The target was a biotin/lipoyl attachment domain-containing protein from Bacillota, possibly a single domain of a larger chain. Its binding site spanned strands and adjoining loops, mixing exposed hydrophobic side chains with polar and charged ones.

Target sequence: MAGDAVTAPMPGNILKVNVTAGQAVKEGDVLVVLEAMKMENEILAPKACTVKQVLVSKGSTVDTGATLVVLG

The starting binder was an antibody Fv with a heavy chain (HC) and a light chain (LC): VH: QVQLQESGPGLVKPSETLSLTCSVSGGSINRGFWTWIRQPPGKGLEWVGYINQKGITNYNPSLKSRITISVAPSKNHFSLELTSMTAADTAVYYCARSLTKAIPAFYYWGQGTLVTVSS VL: DIVMTQSPVSLPVTPGEPASISCNSSQSLPSPYGIIQLDWYLQKPGQSPKLMIYLLFNREFGVPDRFSGSGSGTDFTLKISRVEAEDVGVYYCMQSFQNPYTFGPGTRVDIK

In silico complex, binder last:
Amino acid sequence: MAGDAVTAPMPGNILKVNVTAGQAVKEGDVLVVLEAMKMENEILAPKACTVKQVLVSKGSTVDTGATLVVLG
Amino acid sequence: QVQLQESGPGLVKPSETLSLTCSVSGGSINRGFWTWIRQPPGKGLEWVGYINQKGITNYNPSLKSRITISVAPSKNHFSLELTSMTAADTAVYYCARSLTKAIPAFYYWGQGTLVTVSS
Amino acid sequence: DIVMTQSPVSLPVTPGEPASISCNSSQSLPSPYGIIQLDWYLQKPGQSPKLMIYLLFNREFGVPDRFSGSGSGTDFTLKISRVEAEDVGVYYCMQSFQNPYTFGPGTRVDIK
Repeated sequence: MAGDAVTAPMPGNILKVNVTAGQAVKEGDVLVVLEAMKMENEILAPKACTVKQVLVSKGSTVDTGATLVVLG
Repeated sequence: QVQLQESGPGLVKPSETLSLTCSVSGGSINRGFWTWIRQPPGKGLEWVGYINQKGITNYNPSLKSRITISVAPSKNHFSLELTSMTAADTAVYYCARSLTKAIPAFYYWGQGTLVTVSS
Repeated sequence: DIVMTQSPVSLPVTPGEPASISCNSSQSLPSPYGIIQLDWYLQKPGQSPKLMIYLLFNREFGVPDRFSGSGSGTDFTLKISRVEAEDVGVYYCMQSFQNPYTFGPGTRVDIK
């Protein structure tokens, strides 16, 4: 697979983007923070890997299934 | 990586208090919802309750009078105390983590520890 | 309390064939902002439960795309499009909309 997509589990607004392309992450590191249902939802790295792409920025509105980050 | 591990006695006498600890490694207890779930042998799963990073607890009403869930942030642990144990409390006890109230699914689980209530 | 039920209790399957598991809640699960707090877990023999599907239809990381969730109101379904030997175990649905969070009684999937 050409990188693993981390997708939005629900519609919402991106409050923070904690990573940049090329950055190494560990399992459990916060990638982005998604506001949904008036709560902050931390979207975590599912494994130790490198961030290949970041497809959202602070203020982005996303629907369920939108790609947030691609991991390599 | 985040790992959860239950520890405590495997055998508890009737009417005594169970004390279990969940050790968290690879992540901080200061984020998320920290949950106890139990499973009697050969039976289904029962949610016991959680504590969040602000110390706010939420307990299963069927057990509420007997439960205390607490955190020890300096040790990166959270714990369960269950008083007045009976044979009906014999179960595998799991600790688990979820992210927020909006995403309450348990994406990390401990391996479980069997607690038997016996004379 | 929201009572969760599941059918069938036991589901013998042949590898390569589809499987479908039903989960029903005693009251409608609200869908605010397009979100239904219904999750599916698989417990393989001797193991801890593993999250498969969360918020009705989101696959957890590493879960194959042969697993899908659907439903609304009180009726929910987990489908496995082509069962494999590694899919054997007990499947539980869980609602997390309301305290106490409650699990269904489980559906045992076995190879025939």

Numbering ran sequentially along each chain rather than by an antibody scheme, and residues without an HC or LC label belong to the target. Nothing was tested at the bench; all structures and binding outcomes were model predictions. Each design was built from, and compared with, the best one so far, termed the reference.

With HC R31S and HC Y108F in place, predicted binding fell. In the starting design, HC Arg31 formed a salt bridge with Glu42, and HC Tyr108 hydrogen-bonded to Glu27. Serine lacks the charge and phenylalanine the hydroxyl, so both glutamates plausibly lost a partner. The new complex could not be modelled reliably, and the two effects were not separable.

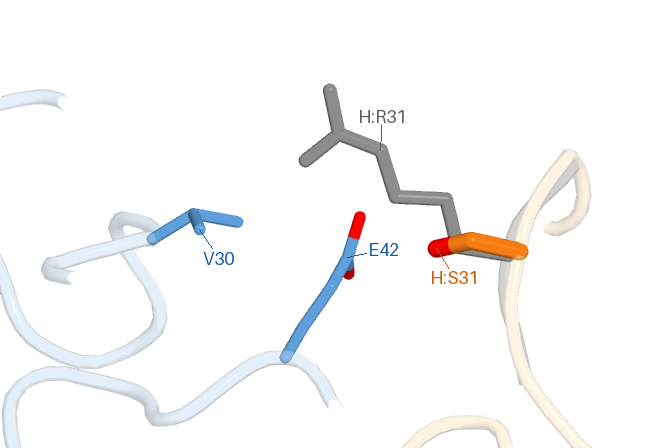
HC R31S is shown near Val30 and Glu42, with the old side chain gray, the new one orange and target residues blue. Here and below, any dashes link polar atoms that lie close in one sampled model; the text follows the consensus of the predictions, so the two can differ.

HC I103S with LC Y54N likely made the antibody a looser binder than the reference, according to the model. HC Ile103 had rested against Met10 and Asn41, and the framework residue LC Tyr54 against Pro9. No dependable structure emerged, but the smaller polar side chains probably covered these surfaces less well.

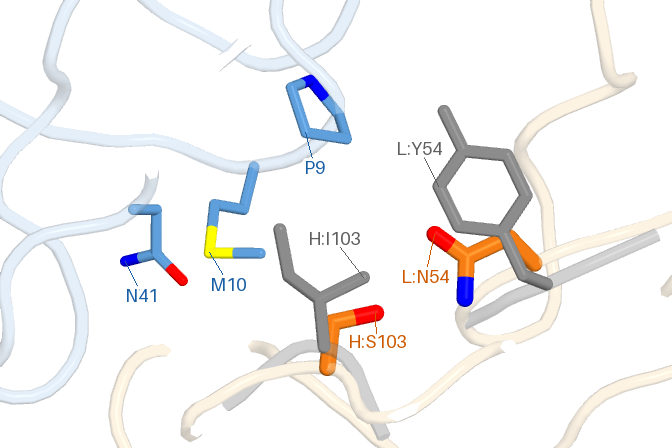
HC I103S and LC Y54N are shown with Pro9, Met10 and Asn41.

Per the model, binding after HC Y108W moved neither up nor down, and the reference stood. This CDR-H3 position exchanged its hydrogen bond to Glu27 for packing against Leu44, while LC Phe57 lost contact with Thr64. The larger ring's hydrophobic contact may have roughly offset those losses.

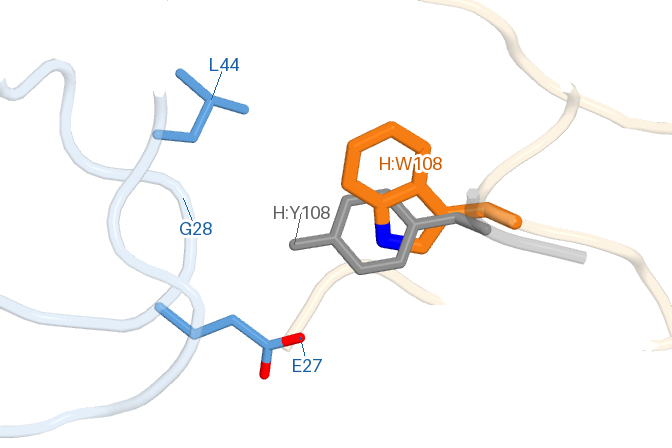
HC Y108W is shown with Glu27, Gly28 and Leu44.

With HC R31Q in place, predicted binding dropped. Glutamine is long and polar but cannot form the salt bridge that this CDR-H1 arginine made with Glu42. Although the new binding geometry was uncertain, this single replacement suggested that the positive charge mattered.

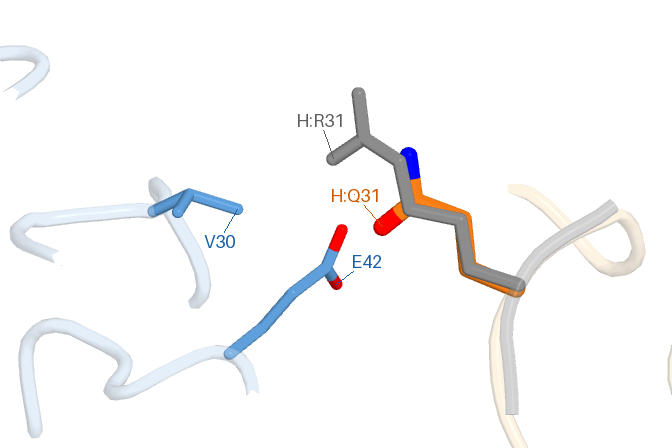
HC R31Q appears beside Val30 and Glu42.

HC N52D was predicted to make the antibody neither tighter nor looser than the reference, and was not retained. Neither asparagine nor aspartate at this CDR-H2 position touched the target consistently, which may explain why the added charge was tolerated. Elsewhere, HC Ile103 lost contact with Asn41 at no evident cost.

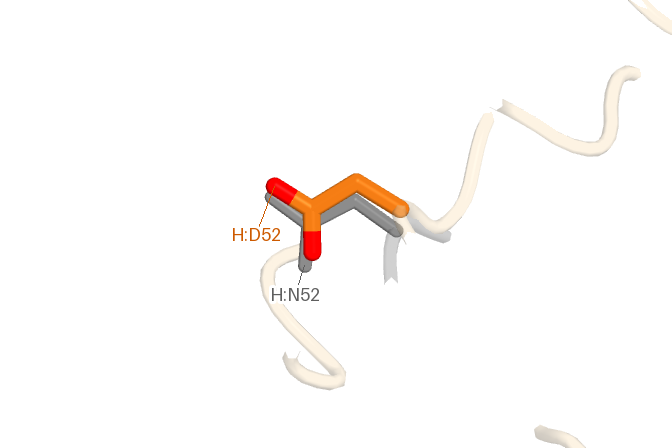
HC N52D is shown with no target residue close enough to draw.

Per the model, binding after HC T100S and HC Y108W moved upward, and this design became the reference. HC Ser100 preserved threonine's hydrogen bond to Asn41 without its packing. HC Trp108 hydrogen-bonded to Glu27, as tyrosine had, and also lay against Gly28 and Leu44, while the HC Val2 backbone gained a hydrogen bond to Glu27. Since tryptophan alone had been neutral, serine appeared to contribute, either independently or by letting the loop settle so that the indole could combine polar and hydrophobic contacts.

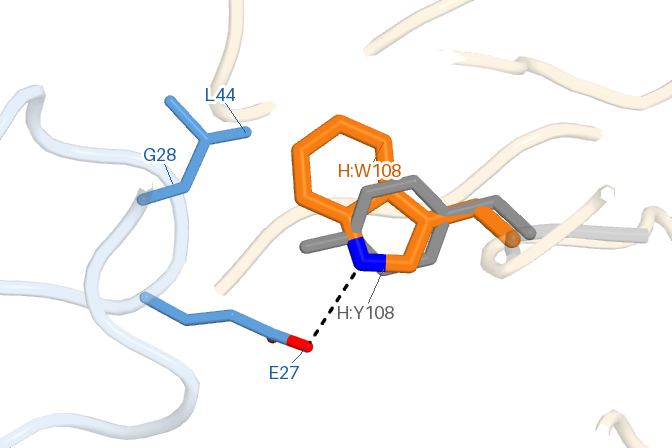
HC Y108W appears among Glu27, Gly28 and Leu44.

With HC F106L and HC Y107D in place, computed binding fell. HC position 106 made no persistent target contact with either side chain. HC Tyr107, however, had covered Leu44, which aspartate did not. Contacts of HC Ala102 with Met37, HC Ile103 with Asn41 and HC Trp108 with Gly28 also disappeared. A carboxylate is a poor partner for leucine, although either replacement could have disturbed CDR-H3.

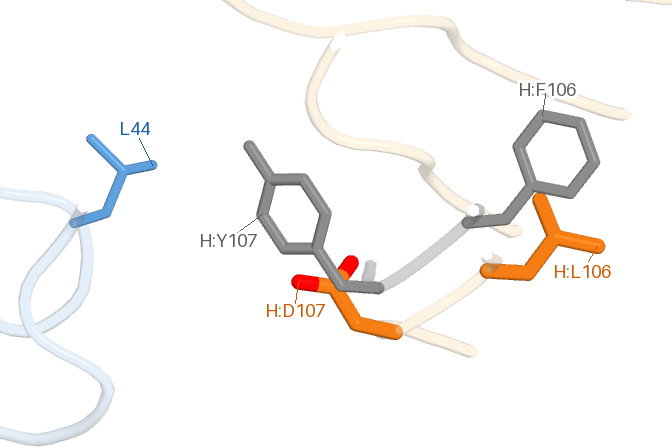
HC Y107D and HC F106L are shown with Leu44.

LC L55Q was predicted to make the antibody a far looser binder than the reference. LC Leu55, in CDR-L2, had only grazed Pro9 and Met10, and the glutamine design could not be placed on the target with any certainty. Such light contact did not explain so large a loss, though a polar amide may have been costly in these nonpolar surroundings.

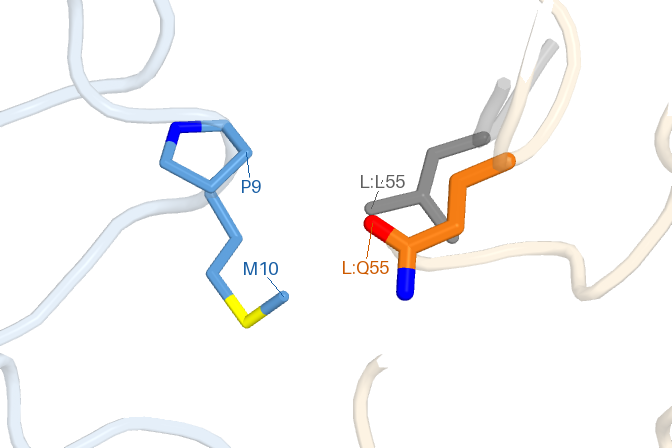
LC L55Q is shown beside Pro9 and Met10.

Per the model, binding after HC Y107A and LC Y54H moved sharply downward. The tyrosines had lain against Leu44 and Pro9, respectively. Alanine removes the ring, and histidine offers a smaller, more polar one, so both hydrophobic contacts may have suffered. No trustworthy structure was available to check this, and neither replacement was tried alone.

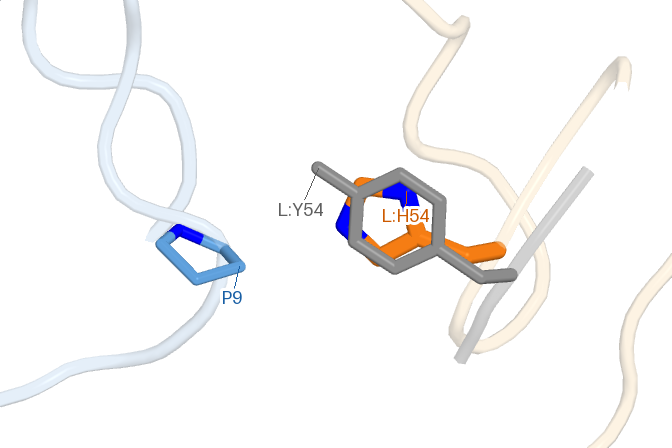
LC Y54H is shown next to Pro9.

With HC W108Y and LC N58H in place, predicted binding fell steeply. HC Trp108 had engaged Glu27, Gly28 and Leu44, while LC Asn58 in CDR-L2 had touched Pro9 and hydrogen-bonded to its backbone. The new arrangement remained unresolved. Returning to tyrosine may have sacrificed packing, and the bulkier histidine may have failed to meet the geometry of the backbone bond.

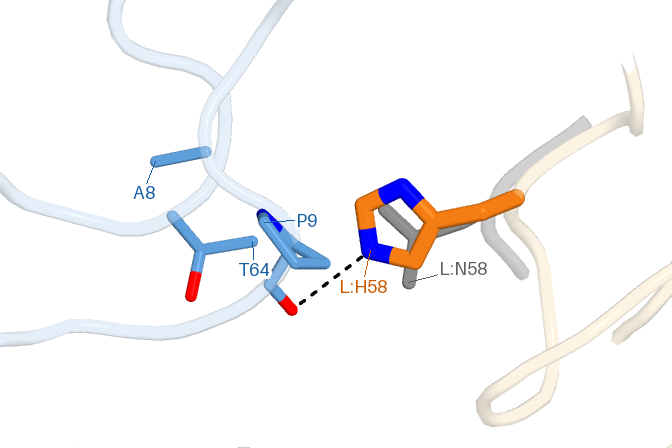
LC N58H appears with Ala8, Pro9 and Thr64.

HC R97I likely made the antibody a looser binder than the reference, as modelled. HC Arg97, at the base of CDR-H3, had brushed Glu42 and Leu44, whereas isoleucine made no lasting contact. HC Ser100 gained packing against Asn41, but HC Ile103 parted from Asn41 and HC Tyr107 from Leu44. The arginine may have supported the loop's shape while supplying positive charge near Glu42.

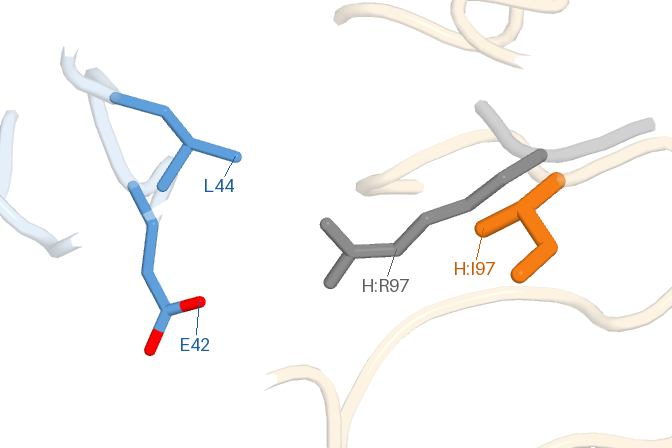
HC R97I is shown with Glu42 and Leu44.

Per the model, binding after HC L99I moved upward, and the replacement was carried into the new reference. Leucine at this CDR-H3 position had contacted Asn41, Glu42 and Leu44; isoleucine kept only Asn41 and Glu42. The contacts therefore did not explain the gain. One possibility was that isoleucine, whose β-branching favors an extended backbone, steadied the loop beside this target strand.

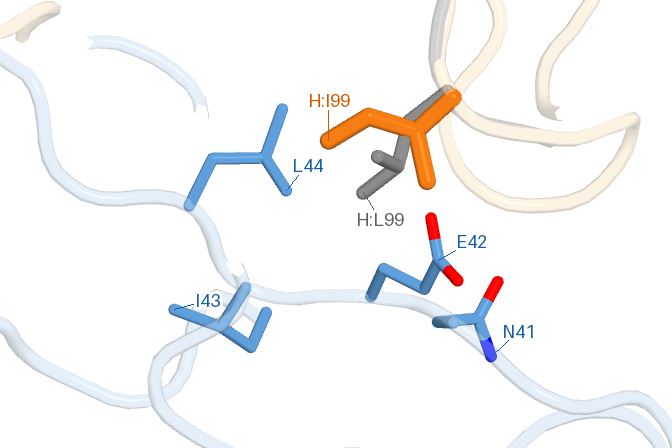
HC L99I is shown alongside Asn41, Glu42, Ile43 and Leu44.

With LC S31N and LC L55I in place, predicted binding declined. LC position 31, in CDR-L1, had no stable target contact before or after. LC Ile55 skimmed Pro9 and Met10 as leucine had, while HC Ala102 lost contact with Met39. Altered branching at LC position 55 may have shifted the fit, but the contacts gave little explanation.

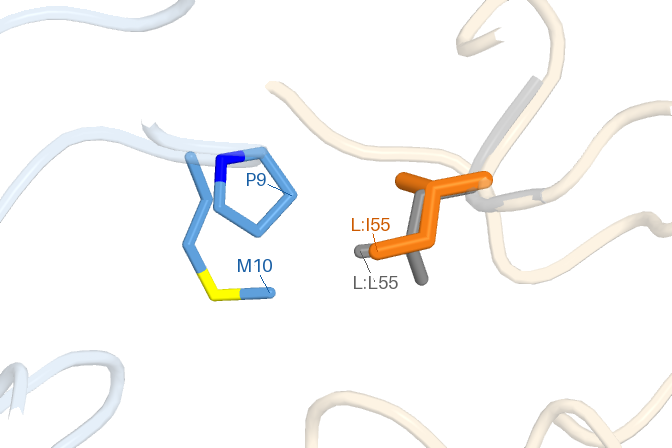
LC L55I appears beside Pro9 and Met10.

LC S31N with LC N99S was predicted to make the antibody a tighter binder, and both replacements entered the reference. Unlike the serine before it, LC Asn31 lightly touched Met37, while LC position 99 in CDR-L3 remained without regular target contact. Packing appeared between HC Trp108 and Glu27, LC Tyr33 and Lys38, and LC Leu55 and Pro9, although LC Ile35 parted from Met10. The benefit thus seemed to come from an adjustment across the interface. Neither replacement could be credited alone, particularly as LC S31N had also been present in the preceding design.

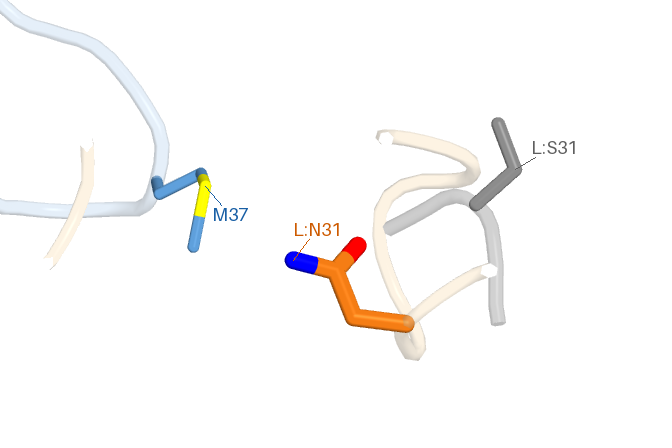
LC S31N is shown near Met37, with the old binder superimposed on the new pose.

Per the model, binding after LC F97V moved neither up nor down, so the reference was kept. Neither side chain at this CDR-L3 position maintained contact with the target, consistent with its tolerance of a smaller residue.

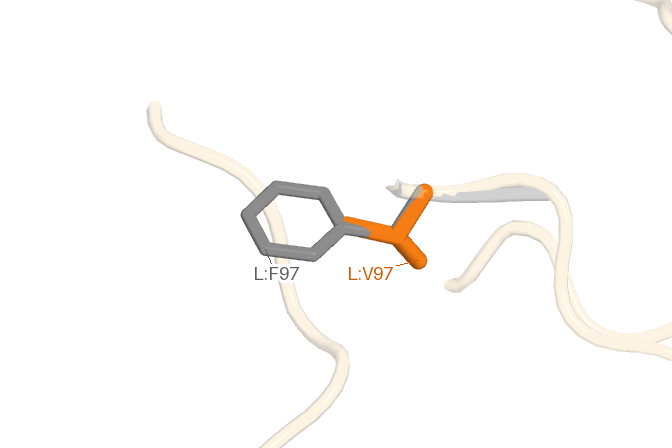
LC F97V is shown with no target residue within drawing range.

The best design overall combined HC L99I, T100S and Y108W with LC S31N and N99S. It was predicted to bind far better than the starting antibody, and its interface was modelled with confidence.

Final sequence: VH: QVQLQESGPGLVKPSETLSLTCSVSGGSINRGFWTWIRQPPGKGLEWVGYINQKGITNYNPSLKSRITISVAPSKNHFSLELTSMTAADTAVYYCARSISKAIPAFYWWGQGTLVTVSS VL: DIVMTQSPVSLPVTPGEPASISCNSSQSLPNPYGIIQLDWYLQKPGQSPKLMIYLLFNREFGVPDRFSGSGSGTDFTLKISRVEAEDVGVYYCMQSFQSPYTFGPGTRVDIK

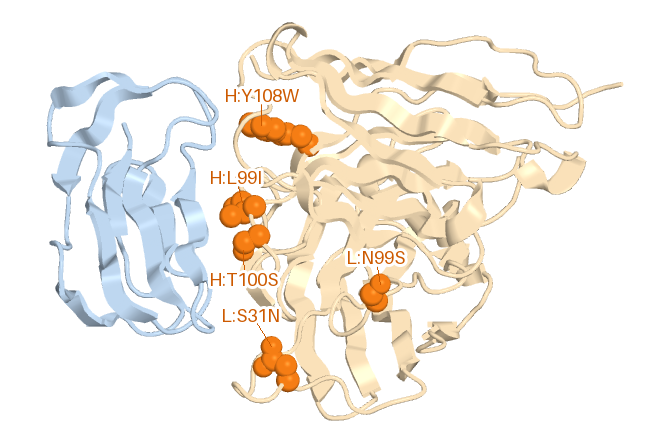
The final complex is shown with the target pale blue, the binder pale orange and side chains differing from the start as orange spheres.

Taken together, the predictions favored specific partners for the target's polar residues: a positive charge at HC Arg31 for Glu42, a small hydroxyl side chain at HC Ser100 for Asn41, and an amide at LC Asn58 for the Pro9 backbone, though the last was changed only within a pair. Alongside HC Ser100, they favored a large hydrogen-bonding aromatic at HC Trp108 for Glu27. For the hydrophobic patches, they favored aromatic or aliphatic cover, with HC Tyr107 on Leu44, HC Ile103 on Met10, and LC Tyr54 and LC Leu55 on Pro9, again largely on evidence from paired replacements. Isoleucine was preferred to leucine at HC position 99, and LC Asn31 and LC Ser99 were favored as a pair. The changes to avoid, by these predictions, were removing the charge of HC Arg31 or HC Arg97 and placing smaller or more polar side chains against Pro9, Met10 and Leu44, even where the existing contact looked slight.